# Interface substitutions in an antibody Fv designed against ribosomal protein uS8

The target is protein uS8 of the small ribosomal subunit, from the Parcubacteria group. Its binding site combines loops with parts of helices and offers exposed backbone, charged side chains and small hydrophobic patches.

Target sequence: MHDPIADMLISIKNAGNAGKSTAVVPFSKMKETIATVLFQNGFIASYAKKGKKVVKTLELGIAFDGKQPRVANVARVSKPSKRVYIKAAEIKLVKNGYGLLVLSTPKGVMTGAEARKAQVGGEALFKIW

Starting Fv: VH: QVQLVQSGAEVKKPGASVKVSCKAFGYTFTDYGMHWVRQAPGQGLEWVGWINTDDGDTRYAQKFQGRVTMTRDTSISTAYMELSRLRSDDTAVYYCARLYVDGLIEALDYWGQGTMVTVSS VL: DIQMTQSPSSVSASVGDRVTIACQASQSILDHLNWYQQRPGKAPQLLIYKASNLYSGVPSRFSGSGSGTDFTLTINSLQPEDFATYYCQQNLRRRGTFGGGTKLEIK

Backbone model:
């Protein structure tokens, strides 16, 4: 079972644990959208679409807290083999708000806190902390 | 009505340790992170660290790493901050504060009254 | 580590004046900037979160603006209760750090 979102999240975690300043993953619009949410919430330091016309990558800057990576762990919630949907009222904080839940909603990809405030549910993609 | 009530003032000698408590009222204690912020006399605010009140995970400012320990007791809705190997420049008011605002995790919306810790020989 | 610099360190003003306080981050914090008011002998109180959002119960004479590295707190038509110390705080990576503070004094 291929899971490009899980691959992206694992790459961020592994790069941080290895002390690397970047992680490079194959480009997709969904990954770029996720990277925007992570960047806006301080989980990655930067992101940039790179590469040639046909073969494109997404370069992710790894966020550090001194020498420690910002991202300690990741957990895939919805998987290609089993999709998970959650109502706005059921959304809870991740790690007392230290982490994020990221959802795909009819109003776009957003954090759990944003989805709850907008009173929209969606597909629970992953948790990151 | 949300309230954070801290333990009373402490006077310590250099080299000792102090443990400040912060009891939460009026909300579900384990739903929100607890921050600790200090203020030396006549000085600004300085972030000390944070504890996840549900699982006990912690983050400390680099300045305090190795000297501060934050814990909590969920059965009595109380957070603790212990600072060891005290120095005279640790003299400050120590505040606990809840991390929350309007469904977004951005700011410290409720603060304890503060606990004065004086370190003198 | 992200450092926060406030200016001025103090300002004297009269009731009715308009006051502007600046806060600068050492690197971009996007809009992850909060403002607090501390009256003498009291704990700080939240005024503005995420650069420009007014906290519940805060008078509309307070406003915040900015993004990236440069932020401003504005107080229109100062009231007697506004003479206090004001702090900015960043929380981009869930590690809050405060500016040095700005003391607002009468005259």
């Amino acid at each position: 079972m291929h899971d490009p979102i899980a691959d992206m999240l694992i790459s961020i975690k592994n790069a941080g644990n290895a002390g690397k300043s970047t992680a490079v993953v194959p480009f997709s619009k969904m990954k770029e959208t996720i990277a925007t949410v992570l960047f806006q919430n301080g989980f990655i330091a930067s992101y940039a679409k790179k590469g040639k016309k046909v073969v494109k990558t997404l370069e992710l800057g790894i966020a550090f807290d001194g020498k420690q990576p910002r991202v300690a762990n990741v957990a895939r919630v919805s998987k290609p083999s089993k999709r998970v949907y959650i109502k706005a009222a059921e959304i809870k904080l991740v790690k007392n708000g230290y982490g994020l839940l990221v959802l795909s909603t009819p109003k776009g990809v957003m954090t759990g806190a944003e989805a709850r405030k907008a009173q929209v549910g969606g597909e629970a993609l992953f948790k990151i902390w | 009505q949300v309230q954070l009530v801290q333990s009373g003032a402490e006077v310590k000698k250099p080299g000792a340790s102090v443990k400040v408590s912060c009891k939460a009222f009026g909300y579900t204690f384990t739903d929100y992170g607890m921050h600790w912020v200090r203020q030396a006399p006549g000085q600004g605010l300085e972030w000390v660290g944070w504890i996840n009140t549900d699982d006990g995970d912690t983050r400390y400012a680099q300045k305090f790493q190795g000297r501060v320990t934050m814990t909590r007791d969920t059965s009595i809705s109380t957070a603790y901050m212990e600072l060891s190997r005290l120095r005279s420049d640790d003299t400050a008011v120590y505040y606990c504060a809840r991390l929350y605002v309007d469904g977004l995790i951005e700011a410290l919306d409720y603060w304890g009254q503060g606990t004065m810790v004086t370190v003198s020989s | 580590d992200i450092q926060m610099t406030q200016s001025p360190s103090s300002v004297s003003a009269s009731v009715g004046d308009r006051v502007t306080i600046a806060c600068q981050a050492s690197q971009s914090i996007l809009d992850h900037l909060n403002w607090y008011q501390q009256r003498p002998g009291k704990a700080p109180q939240l005024l503005i979160y995420k650069a420009s959002n007014l906290y519940s119960g805060v008078p509309s004479r307070f406003s915040g603006s900015g993004s990236g590295t440069d932020f401003t707190l504005t107080i229109n038509s100062l009231q007697p209760e506004d003479f206090a110390t004001y702090y900015c705080q960043q929380n981009l990576r869930r590690r809050g750090t405060f500016g040095g503070g700005t003391k607002l004094e009468i005259k």

All structures and binding outcomes described here come from prediction rather than experiment. Binder residues carry the prefix H: (heavy chain) or L: (light chain), and target residues have none. Numbering is sequential along each chain.

In the starting complex, CDR-H1 and CDR-H2 surround target Asn96, which forms hydrogen bonds with H:Thr30, H:Asp31 and H:Thr53. H:Asp55 makes a salt bridge with Lys95, while H:Trp50 and H:Arg59 lie against Tyr98. In the light chain, CDR-L1 meets the helical residues Phe39 and Gln40, and CDR-L3 reaches Gly42, Asp65 and Tyr98. This design serves as the first lead.

## H:Thr30Val + H:Ile105Gln

Benchmarked against the starting design, this mutant ranks about equally for predicted binding, so the lead is unchanged. H:Val30 keeps the hydrogen bond to Asn96, which runs through the backbone and needs no threonine hydroxyl. In CDR-H3, polar H:Gln105 stays against Gly97 but loses the isoleucine's contact with Leu93. New packing of H:Leu104 with Ala113 and L:Arg93 with Arg70 may compensate.

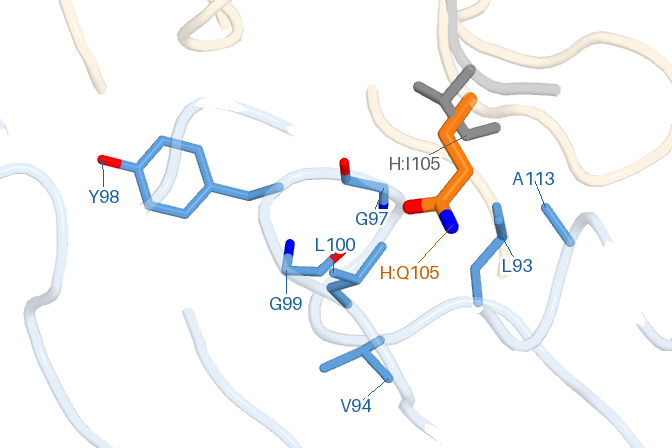
H:Ile105Gln, with the old side chain in gray, the new one in orange and target residues, including Leu93, Gly97 and Ala113, in blue. The close-ups each come from a single predicted structure, whose polar contacts are dashed; some don't hold up in repeat predictions, and the text doesn't count them.

## H:Arg59Tyr + H:Ile105Asn

This pair leaves predicted affinity roughly unchanged and is not carried forward. In CDR-H2, H:Tyr59 rests against Tyr98 as the arginine does, but without its hydrogen bond. H:Asn105 has no lasting contact, while H:Asp102 and H:Leu104 now meet Lys117 and Glu114, respectively. Other parts of CDR-H3 again seem able to make up for the isoleucine.

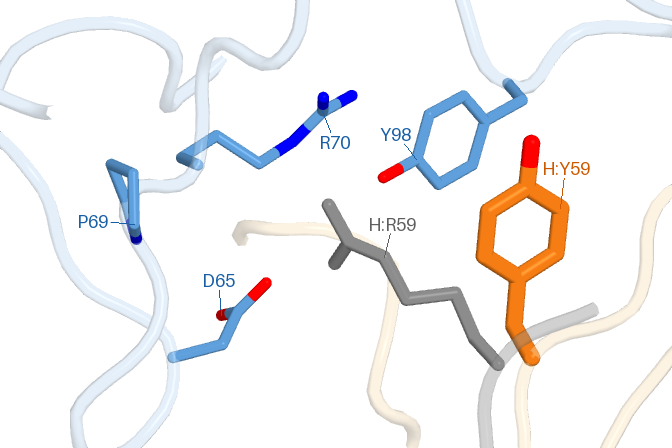
H:Arg59Tyr beside target Asp65, Pro69, Arg70 and Tyr98.

## H:Gly33Ala + H:Asp54Glu + L:Asn91Pro

Versus the current lead, this mutant is predicted to be the weaker binder and is set aside. In the lead, H:Gly33 and H:Asp54 only graze Asn96, and L:Asn91 in CDR-L3 has no stable partner on the target. The mutant cannot be placed reliably, so contacts offer no explanation. Crowding near Asn96 or a proline-induced change in loop shape is possible.

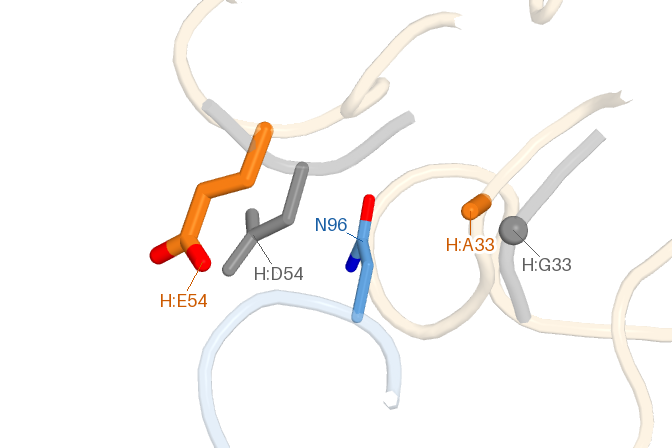
H:Gly33Ala and H:Asp54Glu around target Asn96.

## H:Ile105Tyr + L:Arg94Ser

As far as predicted binding goes, this pair is detrimental, and the starting design remains the lead. L:Arg94 in CDR-L3 lies against Tyr98 and hydrogen-bonds to the Gly97 backbone, whereas the short serine merely brushes Asp65. H:Tyr105 loses the packing with Leu93 and Gly97, and the bond from H:Asp31 to Asn96 disappears. These losses plausibly outweigh the removal of a positive charge near Arg70.

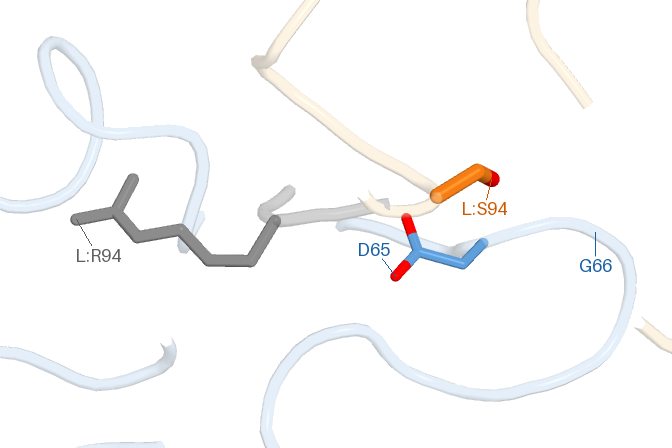
L:Arg94Ser near target Asp65 and Gly66, with the old binder superposed on the new pose.

## H:Asn52Glu + L:Arg93Lys

Compared with the current lead, this mutant ranks far lower for predicted binding and is dropped. In the lead, H:Asn52 in CDR-H2 sits against Asn96, and L:Arg93 lies along Gly42 and Ala63. A longer, charged glutamate might disturb the fit around Asn96, but without a trustworthy model of the complex the cause remains open.

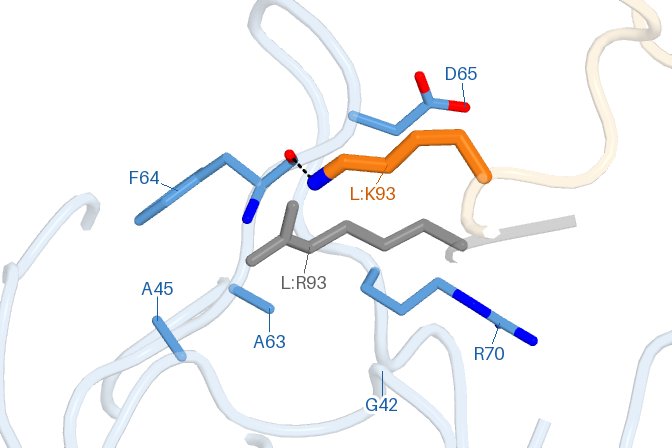
L:Arg93Lys among target Gly42, Ala63, Asp65 and Arg70.

## L:His32Lys + L:Arg94Pro

These substitutions raise predicted affinity, and the mutant becomes the current lead. L:Pro94 gives up the hydrogen bond to Gly97 but nestles against Arg70 and Tyr98. It may help by relieving repulsion from Arg70 while preserving packing and stiffening CDR-L3. In CDR-L1, L:Lys32 only skims Gln40 and Asn41, without the histidine's bond to the Gln40 backbone. Elsewhere, H:Leu104 gains contact with Lys117 and L:Asp1 bonds to the Gly66 backbone, while H:Ile105 leaves Leu93 and Gly97. The effects of the two substitutions cannot be separated.

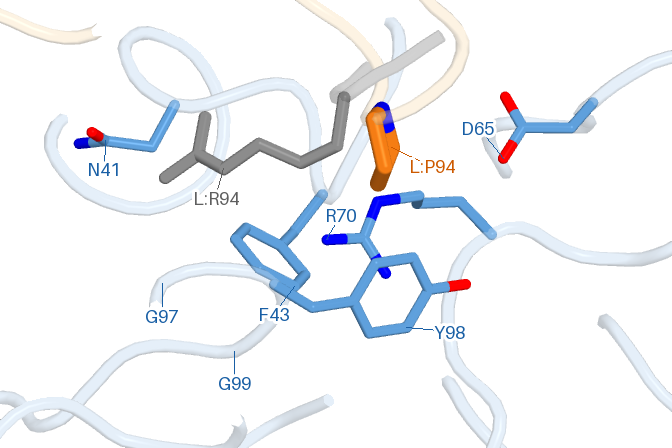
L:Arg94Pro beside target Asp65, Arg70, Gly97 and Tyr98.

## H:Gly103Trp + L:Pro94Ile

Versus the current lead, this mutant is expected to be a much weaker binder and is not retained. Tryptophan adds a large ring to CDR-H3 where glycine lightly touches Ala113, Glu114 and Lys117. Isoleucine keeps a hydrophobic side chain at the position facing Arg70 and Tyr98, but lacks proline's backbone constraint. No dependable pose emerges to show which change matters.

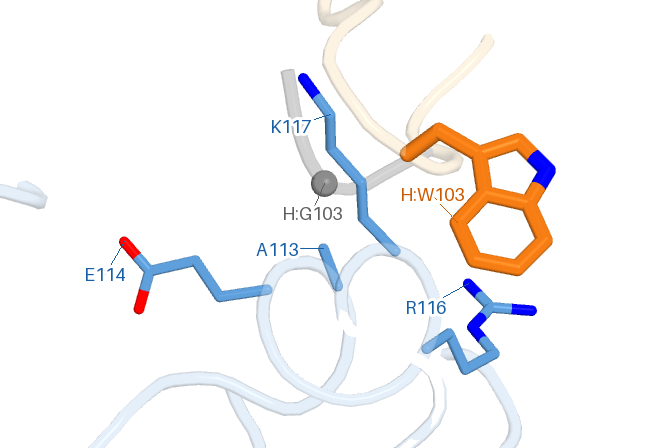
H:Gly103Trp with target Ala113, Glu114, Arg116 and Lys117.

## H:Leu99Trp + H:Leu104Glu + H:Glu106Pro

For modelled binding, this set of CDR-H3 substitutions is beneficial, and all three enter the current lead. Their own contacts explain little. H:Trp99 grazes Gly97 as well as Asn96, H:Glu104 touches Lys117 more lightly than leucine does, and H:Pro106 loses a faint contact with Gly97.

The gains appear in the light chain, where L:Lys32 and L:Arg93 hydrogen-bond to the backbones of Gln40 and Gly42, respectively. Meanwhile, H:Asp31 and H:Arg59 lose their bonds to Asn96 and Tyr98, and H:Tyr32 loses its packing with Leu93. A reshaped CDR-H3 may seat the whole Fv differently.

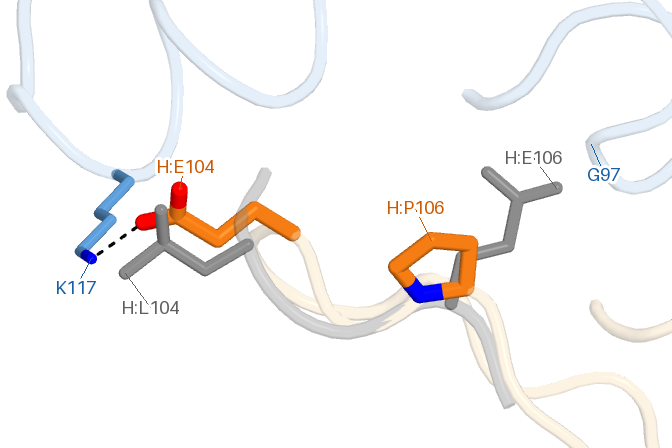
H:Leu104Glu and H:Glu106Pro near target Gly97 and Lys117.

## L:Lys32Ile + L:Pro94Tyr

Benchmarked against the current lead, this mutant ranks far lower for computed binding and is discarded. Isoleucine has no polar group to replace the lysine's bond to the Gln40 backbone. Tyrosine may fit poorly where proline lies among Asp65, Arg70 and Tyr98. Both explanations are tentative, because the mutant's position on the target is uncertain.

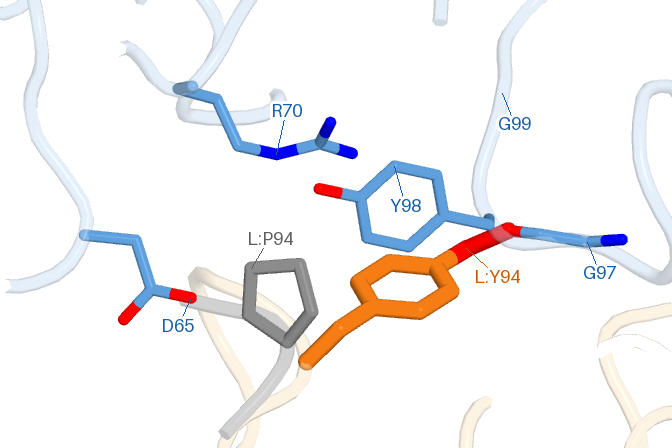
L:Pro94Tyr among target Asp65, Arg70, Gly97 and Tyr98.

## H:Gly103Tyr + L:Arg93Tyr

The effect of this pair is to raise predicted affinity, and both substitutions join the current lead. Where glycine scarcely reaches Ala113 and Glu114, H:Tyr103 lies against Lys92, Leu93 and Arg116. An aromatic ring suits this surface, formed by a leucine and the aliphatic stems of basic residues. L:Tyr93 makes only glancing contacts, giving up the arginine's packing with Asp65 and its bonds to the Gly42 and Phe64 backbones.

H:Asp31 gains a salt bridge with Lys92 and recovers its bond to Asn96, and H:Arg59 again bonds to Tyr98. These contacts suggest that the gain arises in the heavy chain, although neither substitution is tested alone.

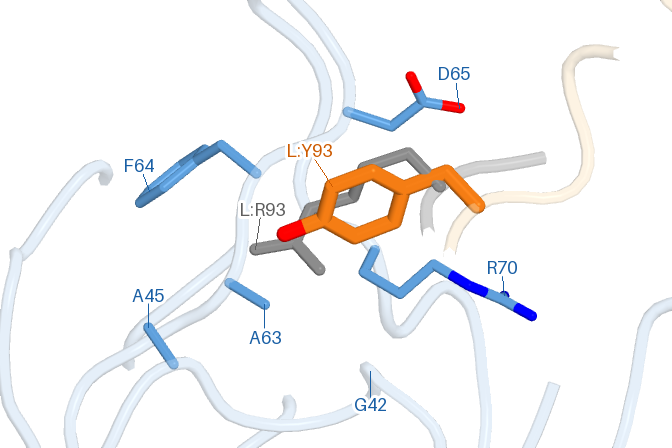
L:Arg93Tyr beside target Gly42, Phe64, Asp65 and Arg70.

## H:Tyr103Trp + L:Lys32His

Versus the current lead, this mutant is predicted to bind far more weakly, so the lead stands. H:Trp103 keeps the tyrosine's partners and adds Ile91, while L:His32 preserves the bond to Gln40. Local contacts therefore do not explain the drop. Elsewhere, H:Glu104 loses its packing with Arg116 and the framework residue L:Tyr49 loses its hydrogen bond to Lys117, which suggests a poorer fit along that helix.

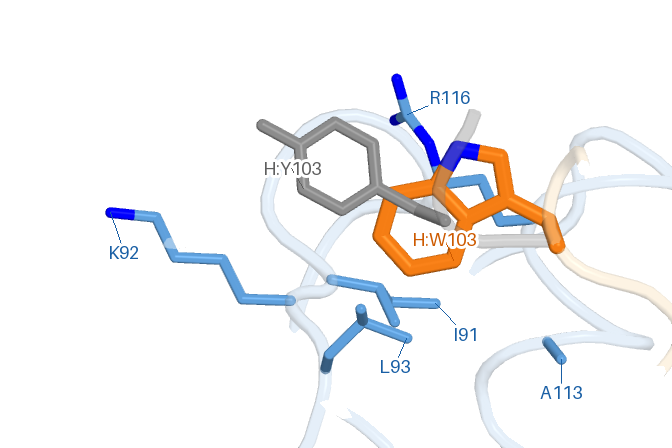
H:Tyr103Trp with target Ile91, Lys92, Leu93 and Arg116.

## H:Asn52Asp + L:Pro94Arg

As far as computed binding goes, this pair is detrimental and is not kept. Both new residues nevertheless gain contacts. H:Asp52 stays against Asn96 and forms a salt bridge with Lys95, as does H:Asp57. L:Arg94 meets Phe43 and Tyr98 and hydrogen-bonds to Asn41 and the backbones of Gly97 and Gly99. However, it also returns a positive charge to the vicinity of Arg70. That repulsion may outweigh the gains, together with lost contacts from H:Asp31 to Lys92, H:Glu104 to Arg116 and L:Tyr49 to Lys117.

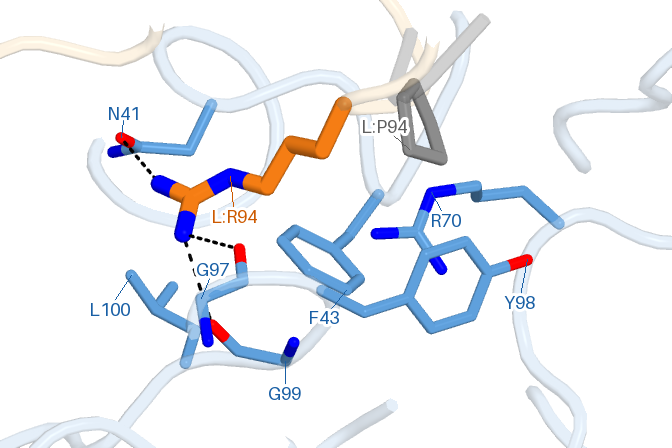
L:Pro94Arg among target Asn41, Phe43, Arg70, Gly97 and Tyr98.

## H:Tyr32His + H:Tyr103Gly

Set against the current lead, this mutant ranks far lower for predicted binding and is rejected. H:Gly103 cannot cover Lys92, Leu93 and Arg116, and only brushes Ala113. In CDR-H1, H:His32 retains a light touch on Asn96 but not Leu93. H:Asp31 loses its salt bridge with Lys92, and H:Tyr100 leaves Leu93 and Gly97. New packing of H:Val101 with Gly97 and L:Tyr93 with Ala63 apparently cannot offset the losses around Leu93.

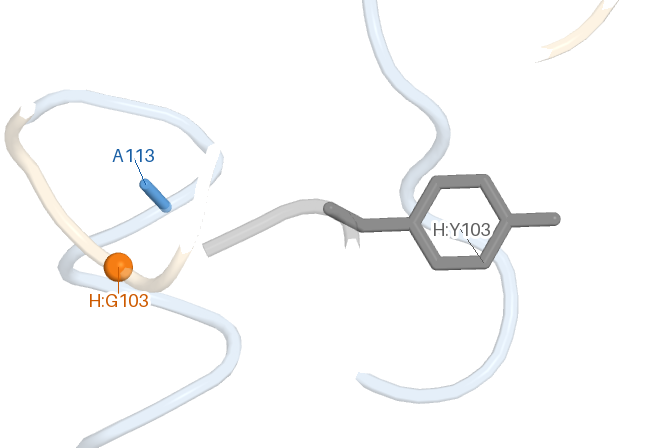
H:Tyr103Gly near target Ala113, with the old binder superposed on the new pose.

## H:Asp55Gln + L:Lys32His

This pair sharply lowers predicted affinity, leaving the current lead in place. In CDR-H2, neutral H:Gln55 replaces the salt bridge to Lys95 with a hydrogen bond and packing, while L:His32 still bonds to the Gln40 backbone. Loss of the charge pair is a plausible cause. However, L:Lys32His also accompanies the large drop seen with H:Tyr103Trp, so the histidine may contribute to both.

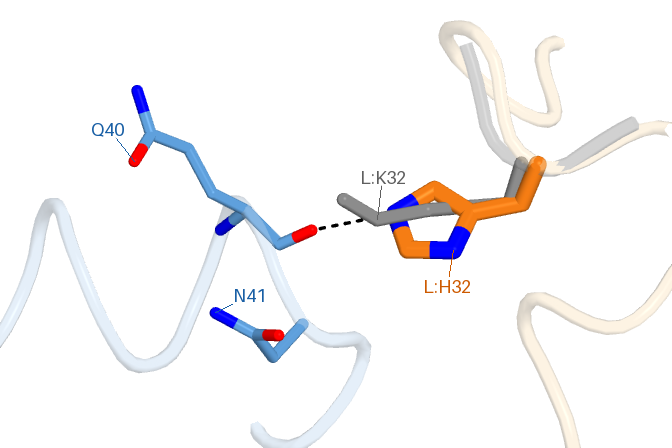
L:Lys32His beside target Gln40 and Asn41.

## The combined substitutions

The best design overall carries H:Leu99Trp + H:Gly103Tyr + H:Leu104Glu + H:Glu106Pro + L:His32Lys + L:Arg93Tyr + L:Arg94Pro. It ranks far above the start for predicted binding, and its interface is modelled with confidence.

Final Fv: VH: QVQLVQSGAEVKKPGASVKVSCKAFGYTFTDYGMHWVRQAPGQGLEWVGWINTDDGDTRYAQKFQGRVTMTRDTSISTAYMELSRLRSDDTAVYYCARWYVDYEIPALDYWGQGTMVTVSS VL: DIQMTQSPSSVSASVGDRVTIACQASQSILDKLNWYQQRPGKAPQLLIYKASNLYSGVPSRFSGSGSGTDFTLTINSLQPEDFATYYCQQNLYPRGTFGGGTKLEIK

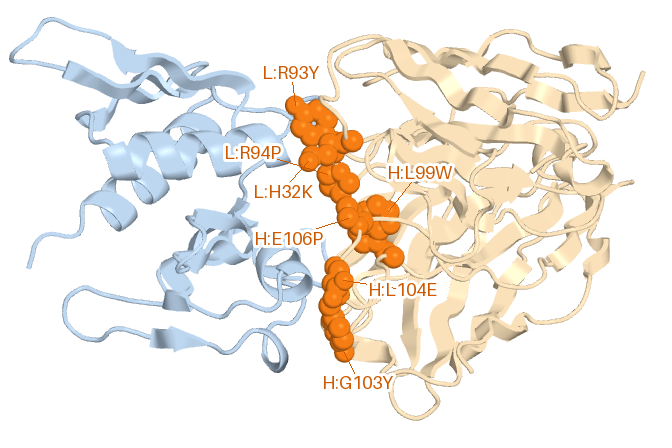
The whole final complex, with the target in pale blue, the binder in pale orange and side chains that differ from the start as orange spheres.

## What uS8 asks of a binder

The predictions favor a heavy chain that grips the target loop from Lys92 to Tyr98. The CDR-H1 backbone and H:Thr53 hydrogen-bond to Asn96, the acidic H:Asp31 and H:Asp55 pair with Lys92 and Lys95, and H:Trp50 and H:Arg59 hold Tyr98. The favored CDR-H3 is aromatic, with H:Trp99 and H:Tyr100 at Gly97 and H:Tyr103 across Lys92, Leu93 and Arg116. Beside them, H:Glu104 and L:Tyr49 engage the helix at Lys117.

In the light chain, the favored arrangement places hydrophobic L:Leu30 on Phe39, L:Lys32 at the Gln40 backbone, basic L:Arg95 opposite Asp65, and compact, uncharged L:Pro94 against Arg70 and Tyr98. H:Thr30, H:Arg59 and H:Ile105 appear to tolerate some change, at least in the starting design.

Because every mutant combines substitutions, preferences at single positions remain inferences. With that limit, the predictions argue against replacing L:Pro94 or L:Lys32, exchanging H:Tyr103 for glycine or tryptophan, neutralizing H:Asp55, or making H:Asn52 acidic. They favor matched charges and a fit preserved across the whole site over extra contacts at any one residue.